# Mutating a nanobody against ribonuclease VapC

The target was the bacterial ribonuclease VapC.

Target sequence: MVFVDTSAFLARYLRNDQFHGAALTIWRGLERSEARLYTSNFVLDETLTLLGRRANYAFAAERGAAIYASQALRILRPDEADERVALELFAKYADQRVSFTDAVSFALMRRHRLERAFSFDRHFAHAGFAVVDN

Starting nanobody, numbered sequentially rather than by an antibody scheme: QVQLQESGGGLVQPGGSLRLSCAASGFTSVIGFMSWVRQAPGEGREWVSSIYISDGSTYYADSVKGRFTIARDNVKNTLYLLMDSLKSDDTAVYYCAKSRRFPITISAIDYWGQGTQVTVSS

Every structure and every verdict on binding here came from computation, not experiment.

## Round 1: S57V

S57V, in CDR2, ranked higher than the starting design. The starting nanobody could not be placed reliably on the target, whereas in the mutant V57 rested against target R122. Valine plausibly suited the aliphatic stretch of that arginine better than a small, polar serine. The mutant became the parent sequence.

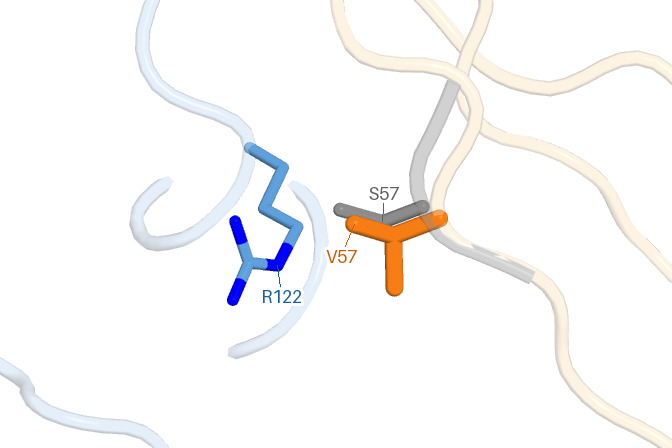
S57V beside target R122, with the old side chain in gray, the new one in orange and the target in blue. These views use one predicted model apiece and draw its polar contacts as dashes; the discussion ignores those that don't recur across predictions.

## Round 2: G32E

G32E, in CDR1, produced a large predicted loss and was dropped. G32 had only grazed target V131, and with glutamate there the model no longer settled on a binding mode. There may have been no room for a long, charged side chain beside that valine, or the loop may have needed glycine's backbone freedom.

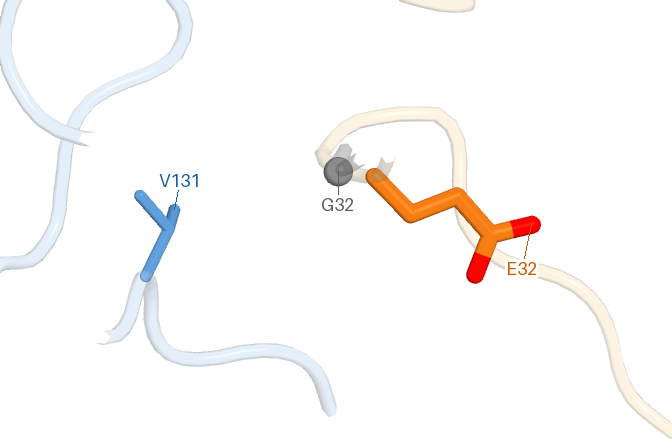
G32E and the neighboring target residue V131.

## Round 3: T28H/V57E/R100I

With T28H/V57E/R100I, predicted affinity fell sharply, and the parent sequence stayed. In the parent, T28 in CDR1 brushed target N134, V57 lay against target R122, and R100 in CDR3 contacted target A130 while hydrogen bonding to V131, backbone to backbone. The mutant had no trustworthy placement, and the damage could not be assigned to any one mutation.

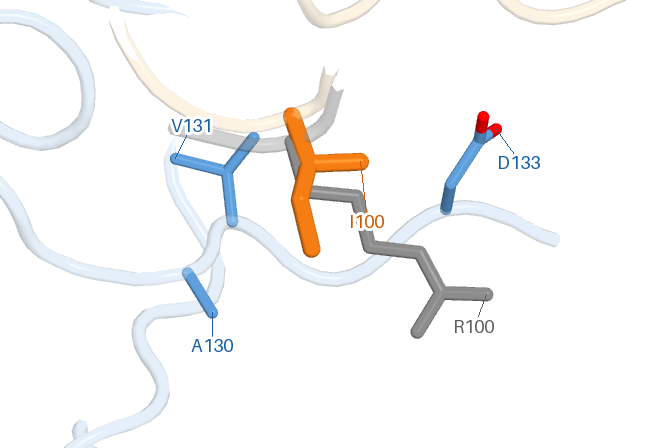
R100I with target A130, V131 and D133.

## Round 4: Y52W

The predicted effect of Y52W, in CDR2, was positive. Tryptophan kept the tyrosine's contacts with target D121, R122 and A125 and also reached V131, suggesting that the larger ring covered this partly nonpolar surface more fully. Binder Y59 gained a hydrogen bond to target R122, although binder V30 lost contact with target F120 and binder S54 lost its hydrogen bond to that residue's backbone. W52 was carried forward.

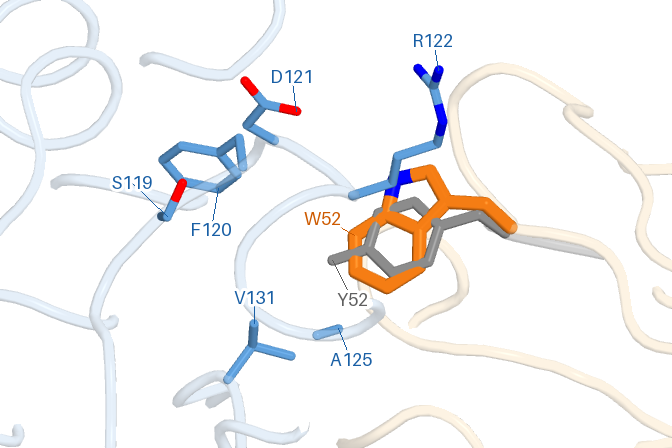
Y52W among target S119, F120, D121, R122, A125 and V131.

## Round 5: S54I/R100Y

S54I/R100Y gave a predicted gain, and both mutations entered the parent sequence. In CDR2, S54 had touched target F19, while I54 lay against both F19 and F120, a natural setting for a hydrophobic side chain. In CDR3, Y100 preserved the arginine's backbone hydrogen bond to target V131 and its packing against V131 and D133, and added a hydrogen bond to D133. That aspartate also gained a hydrogen bond from binder S29 and lost its salt bridge with binder K98. Either mutation, or both, could have supplied the benefit.

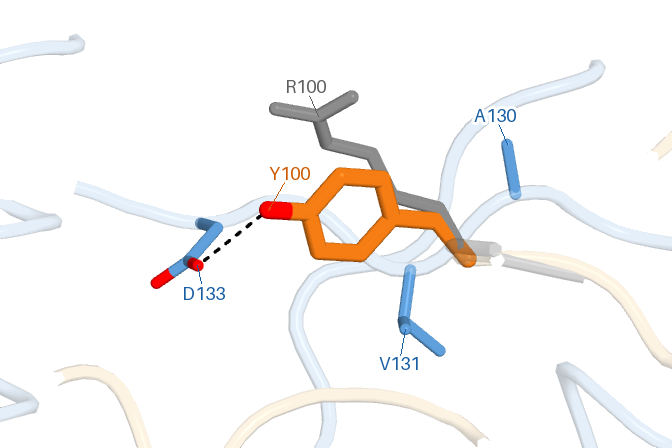
R100Y alongside target A130, V131 and D133.

## Round 6: T105V/I106S

T105V/I106S raised predicted affinity and was kept. Neither CDR3 position made lasting contact with the target before or after, so the contacts did not explain the gain. An indirect effect on the loop's shape was one possibility.

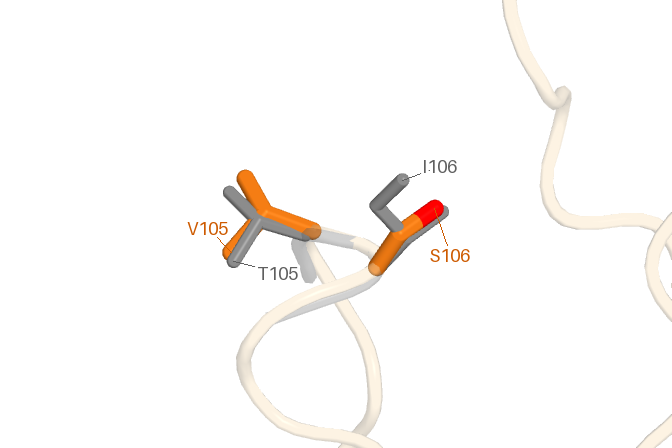
T105V/I106S, with no target residue near enough to draw.

## Round 7: W52Y

The reversion W52Y ranked lower than the parent sequence. Tyrosine still met target D121, R122 and A125 but fell short of V131. This mirrored round 4 in a newer background and strengthened the inference that the indole's extra reach mattered. W52 stayed.

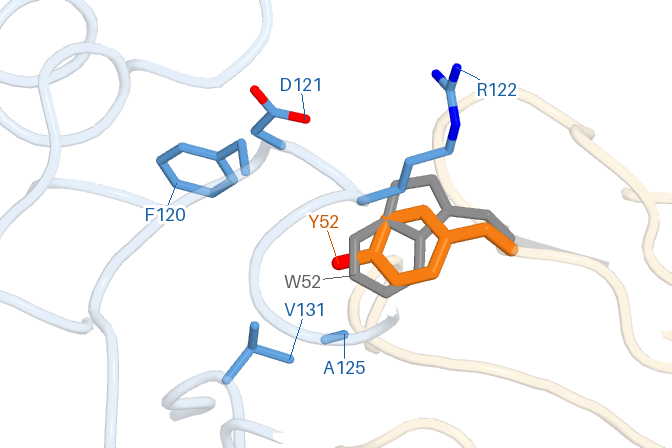
W52Y against target F120, D121, R122, A125 and V131.

## Round 8: V30I/W52Y/R101G

V30I/W52Y/R101G ranked far lower and was discarded. In CDR1, I30 made fuller contact with target F19 than valine had, while Y52 again lost target V131. In CDR3, R101 had formed a salt bridge with target E115, hydrogen bonded to the G128 backbone and lain across G128 and A130. Glycine merely skimmed target A125, F129 and A130, although binder Y100 picked up contact with A130. Since W52Y alone had cost less, removing the arginine was a likely further cause.

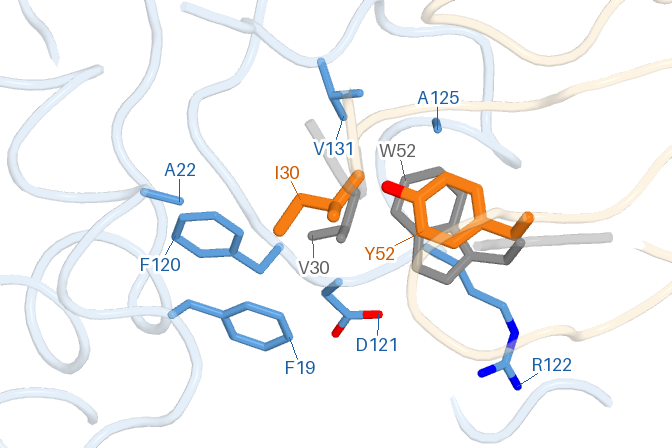
W52Y and V30I with target F19, A22, F120, D121, R122, A125 and V131.

## Round 9: I54V/Y100I

I54V/Y100I had a strongly negative predicted effect, leaving the parent sequence unchanged. The shorter V54 held target F19 but no longer reached F120. I100 kept the backbone bond to target V131 and touched A130, V131 and D133, but its side chain could not hydrogen bond to D133. Binder I31 also lost contact with target D133, and binder R101 stopped packing against target G128. Both lost packing and the missing hydrogen bond may have contributed.

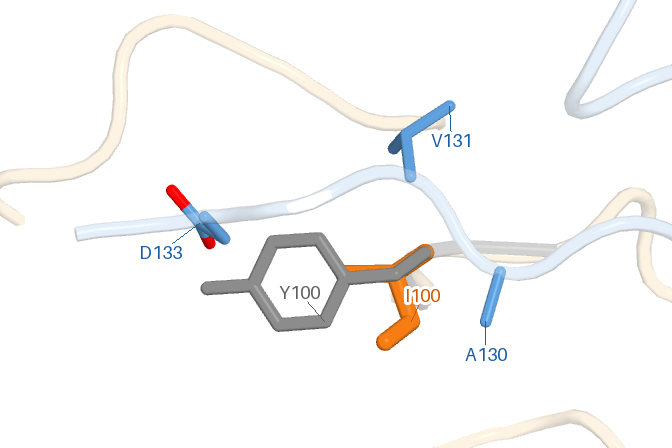
Y100I next to target A130, V131 and D133.

## Round 10: I54L

I54L led to a predicted loss and was not kept. Leucine contacted target F19 and F120 just as isoleucine had, so the contacts alone offered no explanation. The side chains are equal in size but branch differently, and isoleucine's shape perhaps fitted the aromatic rings better.

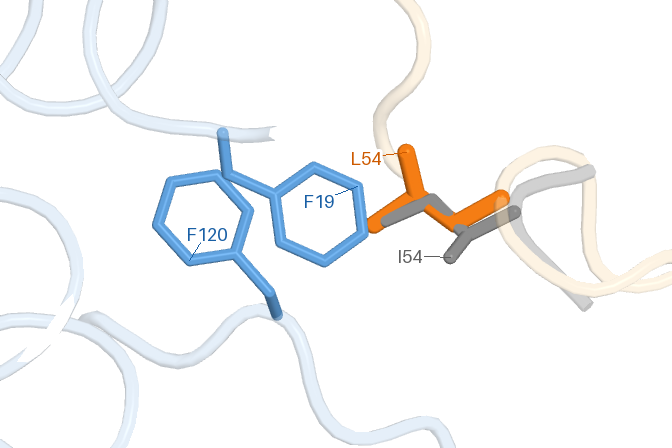
I54L beside target F19 and F120.

## Round 11: I104E

I104E left predicted affinity essentially unchanged. Neither residue at this CDR3 position engaged the target consistently, which probably explained why trading a hydrophobic side chain for a charged one mattered so little. The parent sequence retained I104.

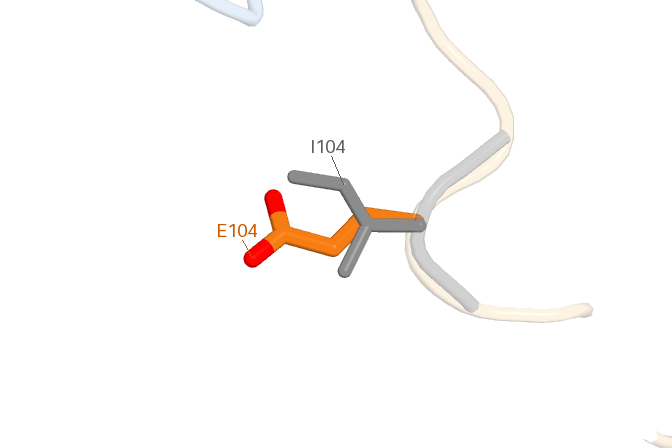
I104E, with no target residue within drawing range.

## Round 12: W52Y/F102P

For W52Y/F102P the predicted loss was large, and the pair was rejected. In the parent, W52 spanned target D121, R122, A125 and V131, while F102 in CDR3 leaned on target H126 and shared a backbone hydrogen bond with A125. The mutant could not be positioned with any certainty. Proline lacks both an aromatic ring and a backbone NH, and it constrains the loop, so it plausibly compounded the cost already seen for W52Y.

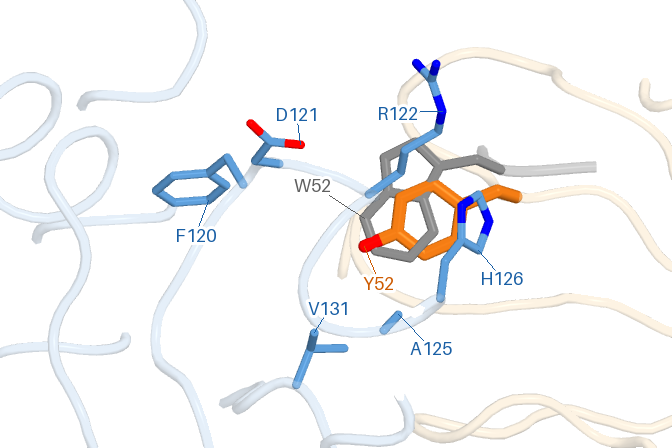
W52Y with target F120, D121, R122, A125, H126 and V131.

## Round 13: S29Y/Y100T/R101A

S29Y/Y100T/R101A ranked far below the parent sequence and was set aside. In CDR1, Y29 exchanged the serine's hydrogen bond to target D133 for contacts with target T25 and N134. T100 kept the backbone bond to target V131 but also lost its hydrogen bond to D133. A101 touched only target A130, giving up E115 and G128, and binder F33 came away from target H126. The loss of these polar interactions was a reasonable explanation, though no mutation was isolated.

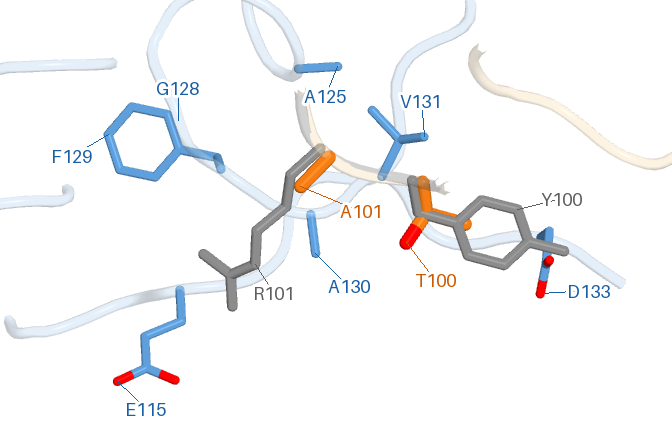
Y100T and R101A facing target E115, A125, G128, F129, A130, V131 and D133.

## Round 14: R101Y

With R101Y alone, predicted affinity fell steeply. Tyrosine covered target G128, F129 and A130, but the salt bridge to E115 and the hydrogen bond to the G128 backbone were gone, and binder F33 again lost target H126. Bulk apparently could not stand in for arginine's charge and hydrogen bonding, a reading that also fitted the glycine and alanine variants. R101 remained.

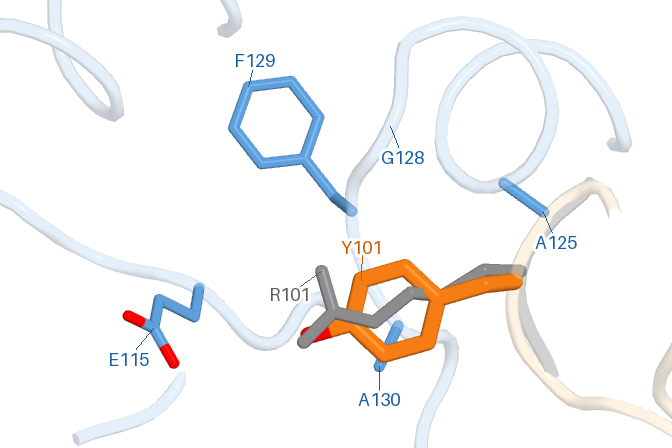
R101Y near target E115, A125, G128, F129 and A130.

## Round 15: M34L/I104E

M34L/I104E ranked about level with the parent sequence and was not adopted. Neither position 34 in CDR1 nor position 104 had a persistent target contact, before or after. Binder R101 stopped packing against target G128 but kept its polar interactions, with no evident cost.

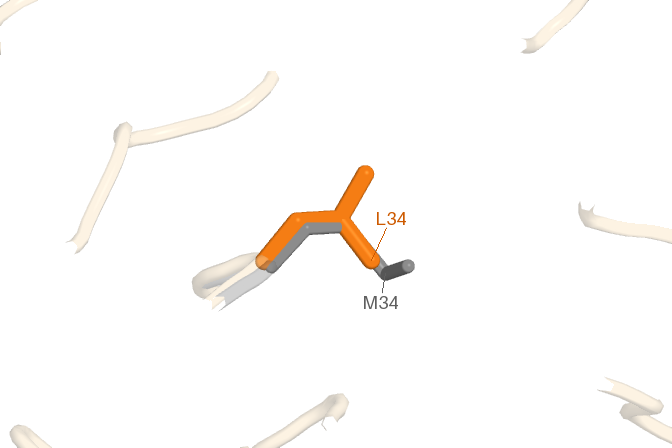
M34L, with no target residue close enough to appear.

## Round 16: V30I/I104E/S107D

With V30I/I104E/S107D, predicted affinity rose, and all three mutations were carried forward. I30 settled against target F19, which valine had only brushed, and binder R101 gained contact with target F129. CDR3 positions 104 and 107 still had no stable partner on the target. Better hydrophobic packing at F19 was the most visible explanation, especially as I104E had been neutral alone. However, V30I was never tested singly and had not rescued the round 8 mutant, so an indirect contribution from the acidic residues remained possible.

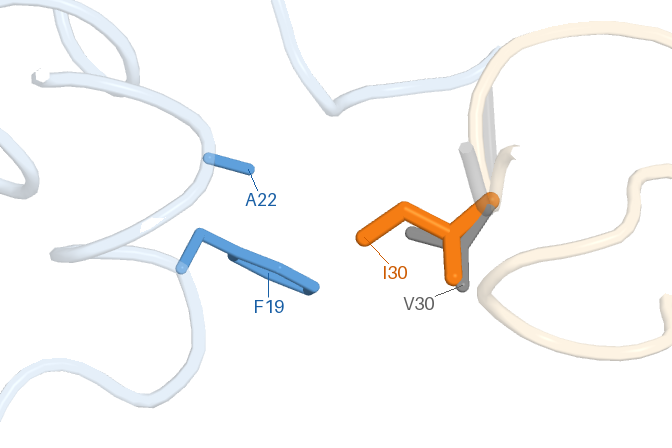
V30I beside target F19 and A22.

## Round 17: Y59M/Y100M

Y59M/Y100M brought a large predicted loss, and the parent sequence stood. In CDR2, M59 touched target R122 and H126 but lacked the tyrosine's hydrogen bond to R122. M100 retained the backbone bond to target V131 and the packing against V131 and D133, but not the hydrogen bond to D133. Binder I31 also lost contact with that aspartate. With much of the packing preserved, the tyrosine hydroxyls looked important, although their separate roles and those of the rings were unresolved.

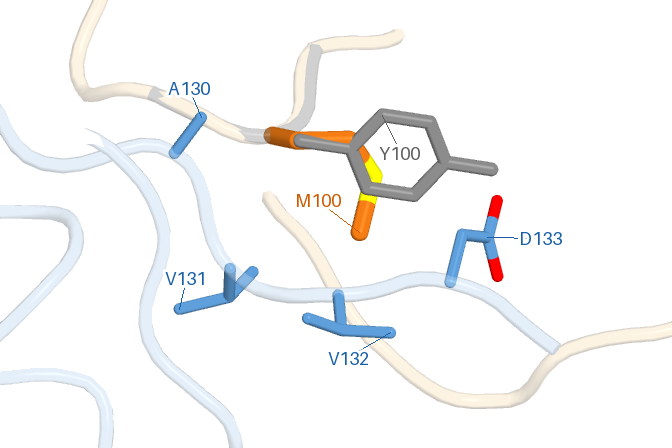
Y100M along target A130, V131, V132 and D133.

## The final design and what the target wants

The best design was the one from round 16, which ranked far higher than the start and had a confidently predicted interface. It carried V30I/Y52W/S54I/S57V/R100Y/I104E/T105V/I106S/S107D.

Final sequence: QVQLQESGGGLVQPGGSLRLSCAASGFTSIIGFMSWVRQAPGEGREWVSSIWIIDGVTYYADSVKGRFTIARDNVKNTLYLLMDSLKSDDTAVYYCAKSYRFPEVSDAIDYWGQGTQVTVSS

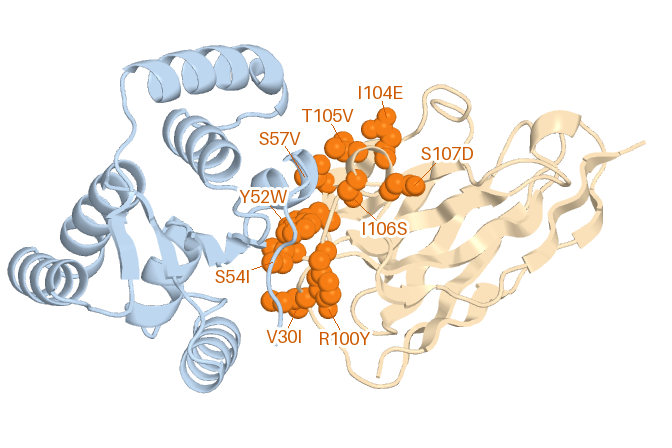
The final complex, with the target in pale blue, the binder in pale orange and side chains that differ from the start as orange spheres.

In CDR3, the predictions favored backbone hydrogen bonds from binder positions 100 and 102 to target V131 and A125, supported by specific side chains. Arginine at 101, bridging to target E115 and bonding to the G128 backbone, had the clearest evidence. Tyrosine at 100, bonding to target D133, and phenylalanine at 102, against target H126, were supported only by combined mutations.

In CDR2, the models preferred a broad tryptophan at 52, which reached target V131 and in the final complex also hydrogen bonded to the F120 backbone. They favored isoleucine at 54 against target F19 and F120. Around target R122, binder V57 supplied packing, D55 a salt bridge and Y59 a hydrogen bond.

In CDR1, the favored design kept glycine at 32 and a serine at 29 that bonded to target D133. Its hydrophobic residues completed the interface, with I30 on target F19, I31 on target F120, V131 and D133, and F33 on target A125 and H126.

The predictions argued against glutamate at binder position 32, a smaller ring at 52, leucine at 54 and replacing R101. Less directly, they disfavored valine at 54, proline at 102 and removing the tyrosines at 59 and 100. Across the site, they favored closely fitting hydrophobic side chains, provided the polar partners of target E115, R122 and D133 were preserved.